A tyrosine on a helix of the target, an AraC-family transcriptional regulator from Prevotellaceae, is the landmark of this site, with another tyrosine, several arginines and a short loop nearby. The binder is a helical miniprotein of 91 residues. All structures and effects on binding here come from computation, not experiment.

Target sequence: MATGKYQITELKKCTADYRNILGDERKDELHDRIMEIIVDDKKYRDKDYTASKLAADLGTNCRYISAVMTERFHTNFNGLMNKHRIDEAKTLLAEEEYRDKSISEIGEMVGFGTRQAFYASFYRFLNTTPREFRVKHLGPKKRKRYSKKA

Starting binder: QRARGLRLVERLYQAMLSDGAEEVERVFESLSRSEREYLADFFNNQGDEWFDVRKDGGNSRDFEEIVDDFYGVVMAFLREDERRQRRRRRQ

A model of the two together, with the target as the first chain:
């Protein structure tokens, strides 16, 4: 092949497709492993789990984790963690079995370190509050309403 | 000032009690830039005290949840307003 002789920059761009393919395959692999750790293994519930710990668990560095977060998840590490925490909180708030569990306890169960972070994140993602969400999905309590105050 | 921030917080809180987060949004959107700055200053400097006074420790869990809901709504709006301010400063 005489391609390397005449167009160094353009030939590198052609071979860059090969490097992009290898980069994309690695990013896809890391995407799948990140999903396994954070979502399938429910590591989002760990309030002390960090991007640095994720990088260490995957044998990579935080810079590459950040790139995969941006390019494959379209968010940052904390955004991904909080999205899945809020997704589970939604489920728990809509379940009759959890009707009597406090909203603050649900926020803690899904991995928020403070109630303030939970309430602000919940509103940011869903444009409604945890209390309003629960009432909308479960309706008012029938046997315990007389003990509640406005 | 402190009195202005307090009056705005109380106004937003009454909106929360009357019609929930939607009414808080309507009131917040009606605020001037300086009013939003008074709110932000209040939350940064005096917000924890205001919220502590309004919460009953263990005696009124639903009331604490309403107060926490209110906190989450106002913080979401203030953070979004701050992001908009940062974008304008870069232009």
């Amino acid at each position: 092949m005489a391609t390397g002789k005449y167009q160094i920059t353009e030939l590198k761009k052609c071979t860059a497709d090969y490097r992009n393919i290898l980069g994309d395959e690695r990013k896809d692999e890391l995407h799948d492993r990140i999903m396994e750790i954070i979502v399938d293994d429910k590591k989002y519930r760990d309030k002390d789990y960090t991007a640095s710990k994720l990088a260490a668990d995957l044998g990579t560095n935080c810079r590459y984790i950040s790139a995969v977060m941006t390019e494959r998840f379209h968010t940052n590490f904390n955004g991904l963690m909080n999205k899945h925490r809020i997704d589970e909180a939604k489920t728990l708030l809509a379940e009759e079995e959890y009707r009597d569990k406090s909203i603050s306890e649900i926020g803690e169960m899904v991995g928020f370190g403070t109630r303030q972070a939970f309430y602000a994140s919940f509103y940011r993602f869903l444009n409604t509050t945890p209390r309003e969400f629960r009432v909308k999905h479960l309706g008012p309590k029938k046997r315990k309403r007389y003990s509640k105050k406005a | 000032q402190r009195a202005r921030g307090l009056r705005l917080v109380e106004r937003l809180y009454q909106a929360m009690l009357s019609d929930g987060a939607e009414e808080v949004e309507r009131v917040f959107e009606s605020l001037s830039r300086s009013e939003r700055e008074y709110l932000a200053d209040f939350f940064n400097n005096q917000g924890d005290e205001w919220f502590d006074v309004r919460k009953d420790g263990g005696n009124s869990r639903d009331f604490e949840e309403i107060v926490d809901d209110f906190y989450g709504v106002v913080m979401a709006f203030l953070r979004e307003d701050e992001r908009r301010q940062r974008r304008r400063r870069r232009q």

The landmark is the target's Tyr123. At the start, the binder's Ala21, on helix 2, rests against it, as do Val73, Ala76 and Phe77 on helix 4. Each design makes one or more swaps in the current lead, the best binder so far, and is compared with it.

Is A21S bad news for binding?

Result: No, good news: predicted binding rises, and this design becomes the current lead. The binder's Ala21 lies against the target's Tyr123 and hydrogen bonds through its backbone to Glu132. Serine keeps these contacts and adds a side-chain hydrogen bond to Glu132. Its hydroxyl probably helps by supplying a donor while taking up little extra room.

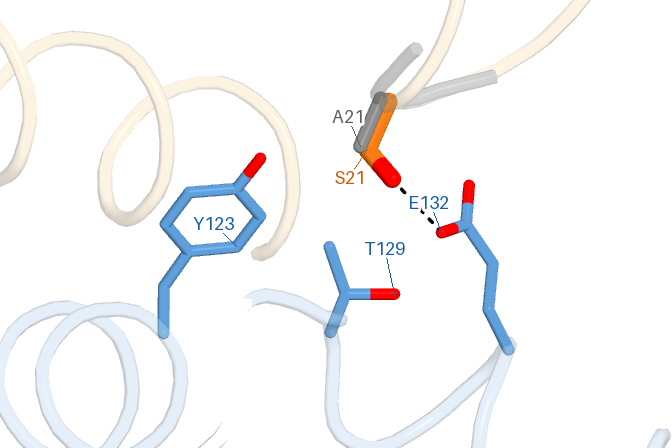
A21S beside the target's Tyr123, Thr129 and Glu132, with the old side chain gray, the new one orange and target residues blue. Each close-up shows one of several predicted models, with close polar atoms joined by dashes; the description keeps to bonds found in a majority of the models.

Would D68A make the binder worse or better at binding the target?

Result: Much worse, by prediction, so the swap is dropped. Asp68, on binder helix 4, forms a salt bridge with the target's Arg115 and leans on Tyr119. With alanine, the binder cannot be placed reliably. Alanine has no charge to offer the arginine, which suggests that this lead depends on an acid near Arg115.

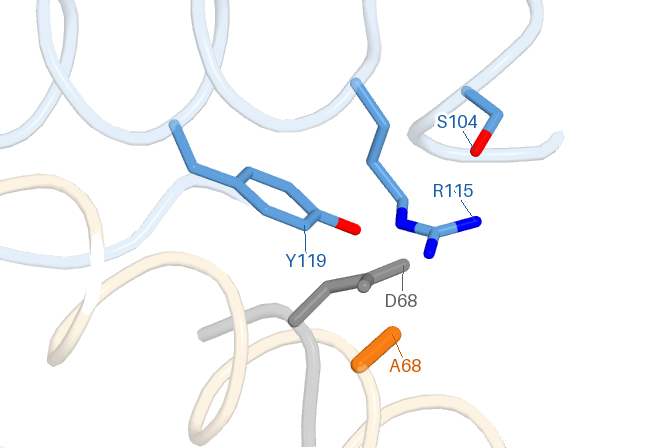
D68A with the target's Ser104, Arg115 and Tyr119.

Is G72S/A76K deleterious to binding?

Result: Yes, severely so in the model, and neither swap is kept. On helix 4, the binder's Gly72 just grazes the target's Tyr119, Ala120 and Tyr123, while Ala76 sits against Tyr123. The new design has no dependable bound arrangement. Serine may crowd a close approach between helices, or lysine may be repelled by the target's nearby Arg124, but the two effects cannot be separated.

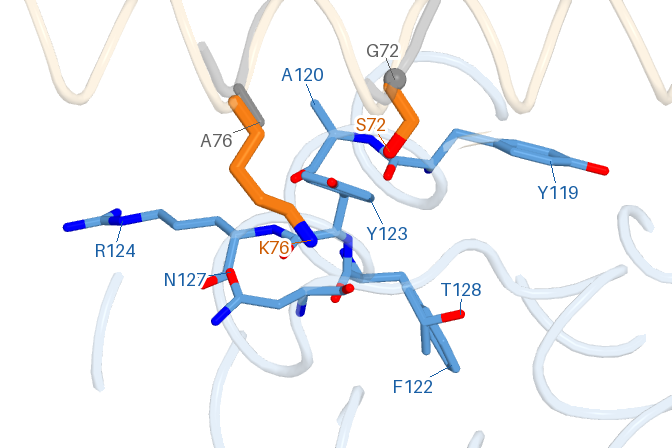
G72S/A76K laid onto the earlier design's pose, near the target's Tyr119, Ala120, Tyr123 and Arg124.

What does R61E do to binding?

Result: It strengthens predicted binding and is carried forward. The binder's Arg61, on helix 4, touches the target's Ser102 but puts a positive charge near Arg134. Glutamate only brushes the target's Arg143 and Lys144. With so little direct contact, the gain probably comes from replacing repulsion with a charge that suits these basic surroundings.

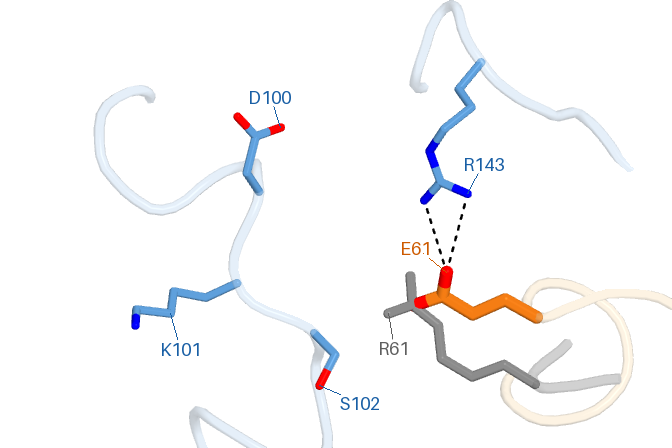
R61E with the target's Asp100, Lys101, Ser102 and Arg143.

Does A76Q leave binding unchanged?

Result: No, computed binding falls steeply, and Ala76 stays. Its methyl group rests on the target's Tyr123, whereas the glutamine design finds no convincing placement. This lead appears sensitive to what occupies position 76, though the contacts do not reveal why.

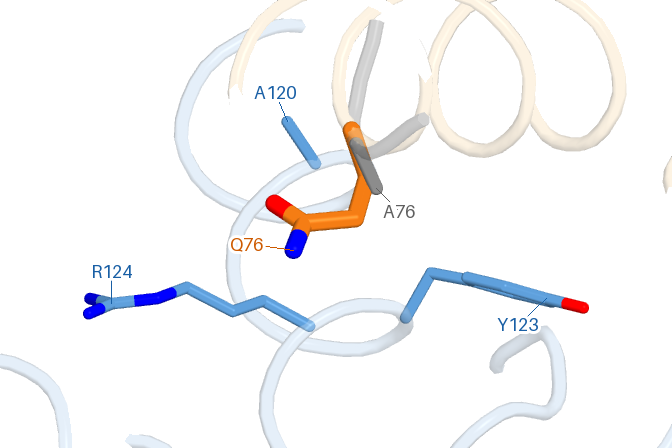
A76Q with the target's Ala120, Tyr123 and Arg124.

Is R79Q bad news for the binder?

Result: No, binding is predicted to improve, and Gln79 joins the current lead. At this spot on helix 4, arginine and glutamine alike make only glancing contact with the target's Ala120, so the contacts do not explain the gain. Shedding a positive charge near an arginine-rich surface is one possibility.

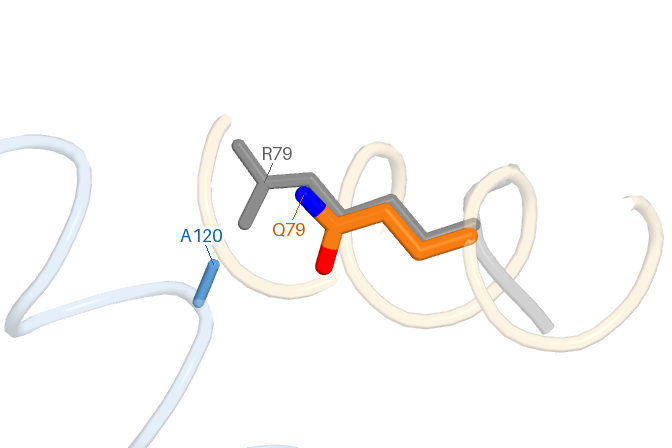
R79Q with the target's Ala120.

Would D68A/Y71E/F77L make binding worse or better?

Result: Better, in the prediction, and all three helix 4 swaps are kept. The binder's Ala68 still touches the target's Tyr119 but gives up the salt bridge to Arg115. Glu71 now makes that bridge, replacing a tyrosine that lay against the target's Gln116. Leu77 covers the target's Tyr123 as phenylalanine did. Elsewhere, the binder's Glu25 gains a hydrogen bond to Tyr123, Met75 meets Gln116, and Ala76 meets Ala120.

D68A alone is very costly in an earlier lead, so why is it tolerated here? Probably because Arg115 still has an acidic partner, supplied from one helical turn away. The improvement itself cannot be assigned to any single swap.

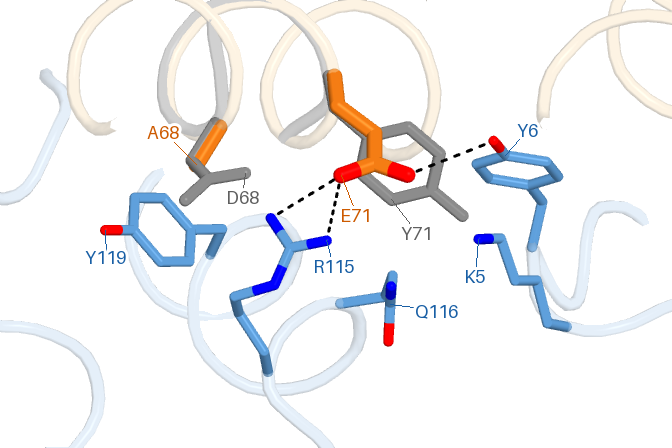
D68A/Y71E near the target's Arg115, Gln116 and Tyr119, with the old binder laid onto the new pose.

Is E25R deleterious to binding?

Result: No, it is predicted to be neutral, and the current lead stands. From binder helix 2, arginine hydrogen bonds to the target's Tyr123 just as glutamate does. A tyrosine hydroxyl can both donate and accept, which may explain why either charge serves. A salt bridge also appears between the binder's Glu65 and the target's Arg131, without a net gain.

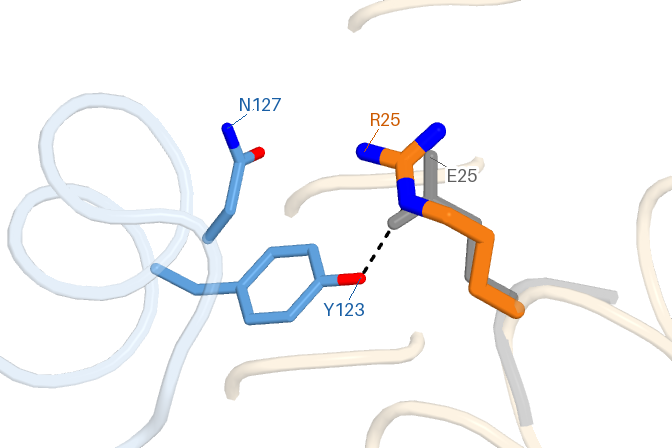
E25R with the target's Tyr123 and Asn127.

What does N44G do to binding?

Result: Nothing notable; modelled binding holds steady, and the swap is not adopted. Position 44, on binder helix 3, has no lasting contact with the target as either asparagine or glycine. Glycine tends to loosen a helix, but no such cost shows here.

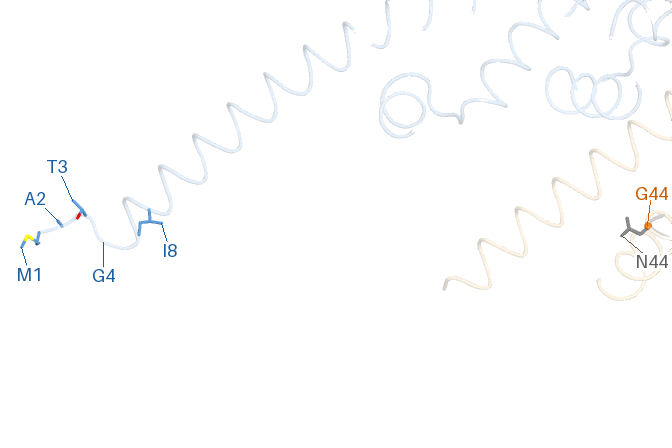
N44G with the target's Met1, Ala2, Thr3, Gly4 and Ile8.

Does F51Y/M75L leave binding unchanged?

Result: No, predicted binding goes up, and this design becomes the current lead. Phe51, on binder helix 3, has no consistent target contact, but Tyr51 lies against the target's Arg115, a common pairing for an aromatic ring. On helix 4, Leu75 keeps methionine's contact with the target's Gln116 and loses the one with Ala120.

The binder also shifts on the target. Its Lys55 no longer sits near the like-charged Arg115, and its Glu61 loses a salt bridge that the previous lead makes with the target's Lys141. Better surroundings for Arg115 may account for the gain, but neither swap is tested alone.

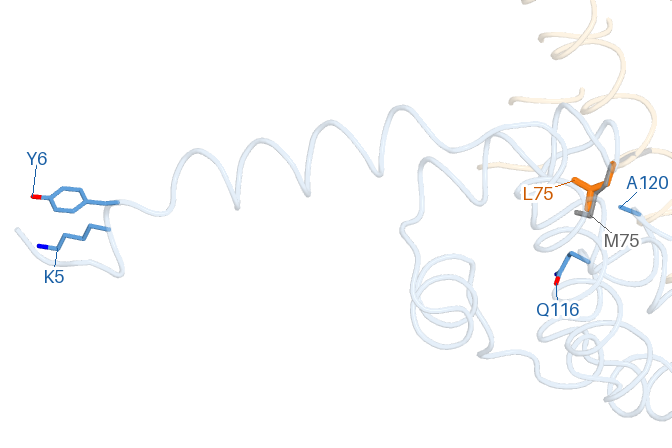
M75L with the target's Lys5, Tyr6, Gln116 and Ala120.

Is E71D bad news for binding?

Result: No, the prediction is about level, so Glu71 stays. The shorter aspartate keeps the salt bridge to the target's Arg115 and trades contact with Gln116 for packing and a hydrogen bond with Tyr6. The binder's Phe43 and Gly47 also reach Tyr6, and its Asp48 meets the target's Lys5. These additions bring no net benefit, suggesting that the retained charge pair matters more.

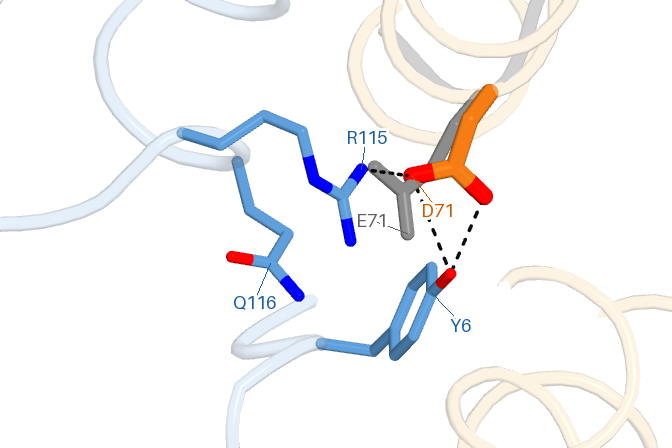
E71D near the target's Tyr6, Arg115 and Gln116, with the old binder laid onto the new pose.

Would D69A make this a worse binder or a better one?

Result: Worse, as computed, and the swap is rejected. Asp69, on binder helix 4, nestles against the target's Thr129 and Arg131, hydrogen bonding to the threonine and to the arginine's backbone. Alanine touches Tyr119 and Thr129 but can make neither bond. Those bonds seem to outweigh the cost of holding an acid near the target's Glu132.

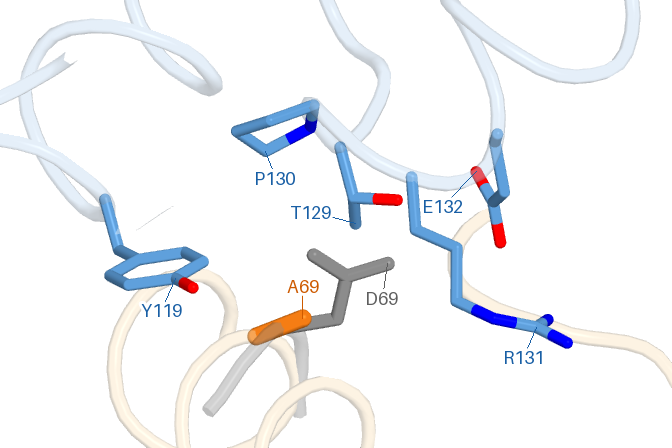
D69A with the target's Tyr119, Thr129, Pro130, Arg131 and Glu132.

Is A76E deleterious to binding?

Result: No, it is neutral in the model, and the current lead keeps alanine. Glutamate preserves the contacts with the target's Ala120 and Tyr123 and extends to Arg124. Since glutamine is about the same size, bulk alone cannot explain the earlier loss with A76Q. A negative charge may suit Arg124 better, or the swaps adopted since then may have made the position more forgiving.

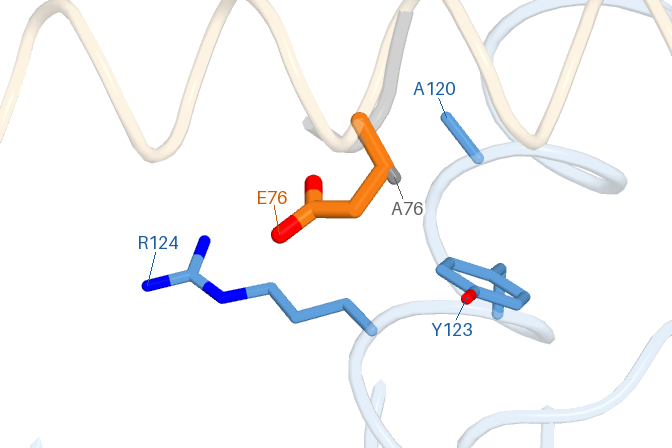
A76E with the target's Ala120, Tyr123 and Arg124.

What does Y51M/E65Y/E71D do to binding?

Result: It greatly weakens predicted binding, and none of the swaps is kept. In the current lead, the binder's Tyr51 and Glu71 both engage the target's Arg115, while Glu65, on helix 4, rests on Ile103. The new design cannot be positioned with confidence. E71D is neutral alone, so suspicion falls on losing the ring at 51, adding a bulky one at 65, or the combination.

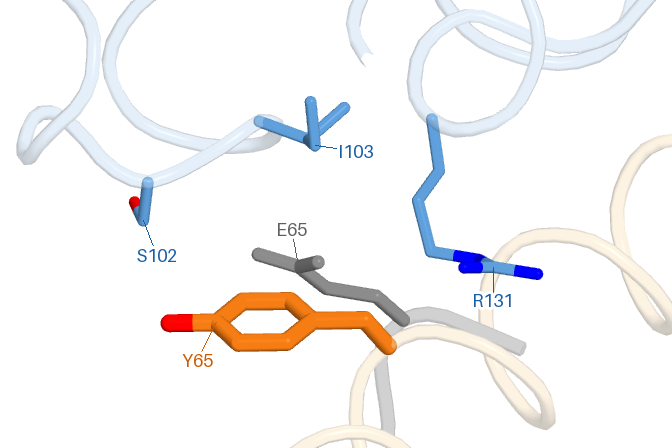
E65Y with the target's Ser102, Ile103 and Arg131.

Does E65N leave binding unchanged?

Result: Yes, essentially unchanged by prediction, and Glu65 remains. Asparagine still lies against the target's Ile103 and also touches Arg131, while the binder's Glu71 gains a hydrogen bond to the target's Gln116. Position 65 therefore seems not to need a negative charge.

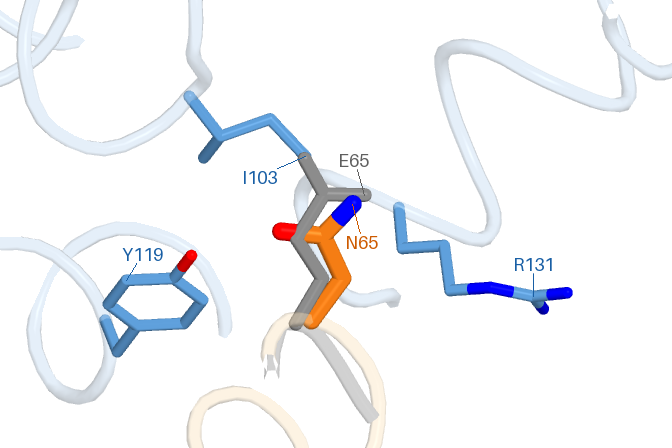
E65N with the target's Ile103, Tyr119 and Arg131.

Is A68G/E71K bad news for binding?

Result: Yes, predicted binding suffers badly, and both swaps are discarded. The binder's Gly68 scarcely reaches the target's Tyr119, on which alanine rests. Lys71 still touches the target's Gln116 but cannot form the salt bridge with Arg115. The binder's Tyr51 also leaves Arg115, its Asp62 loses a salt bridge to Arg131, and its Asp69 loses the bond to that arginine's backbone. Renewed contact between its Leu75 and the target's Ala120 does not compensate. Charge reversal is a likely cause, though glycine may contribute by reducing packing and loosening the helix.

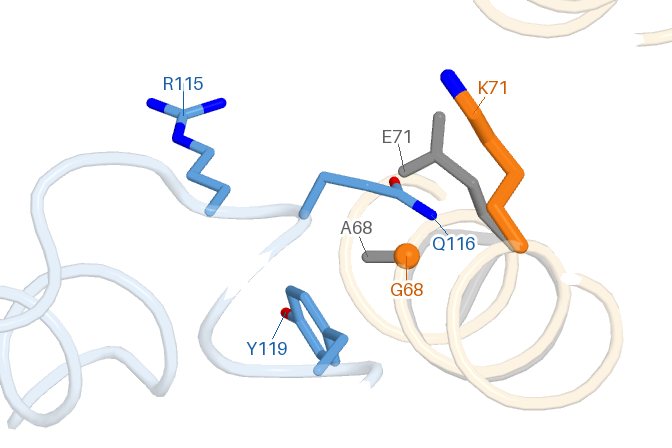
A68G/E71K with the target's Arg115, Gln116 and Tyr119.

The best design overall carries A21S/F51Y/R61E/D68A/Y71E/M75L/F77L/R79Q. It is predicted to bind far better than the starting binder, and its interface is modelled with confidence.

Final binder: QRARGLRLVERLYQAMLSDGSEEVERVFESLSRSEREYLADFFNNQGDEWYDVRKDGGNSEDFEEIVADFEGVVLALLQEDERRQRRRRRQ

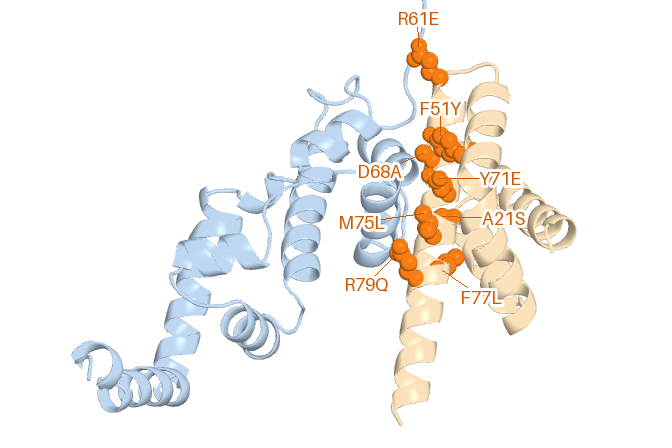
The whole final complex, with the target pale blue, the binder pale orange and side chains that differ from the start shown as orange spheres.

What, then, does this target want? The predictions favor an interface carried mainly by binder helix 4, with an acid facing the target's Arg115. In the final arrangement that is glutamate or aspartate at binder position 71, with Tyr51 alongside. They also favor Asp69 for hydrogen bonding to the target's Thr129 and the backbone of Arg131, an arginine that the binder's Asp62 pairs with and Ile66 rests against. A small donor, serine, at position 21 suits the target's Glu132.

Nonpolar side chains complete the modelled interface: the binder's Val73, Ala76 and Leu77 around the target's Tyr123, Ala68 on Tyr119, and Leu75 on Gln116. Binder positions 25 and 65 accept some polar alternatives, and 44 appears to matter little.

The predictions argue against leaving Arg115 without an acidic partner, stripping the hydrogen bonding group from position 69, or keeping arginine at 61 or 79. The closely set binder positions 72 and 76 call for caution: glycine and alanine are the best-supported choices, though glutamate at 76 is tolerated in the final design.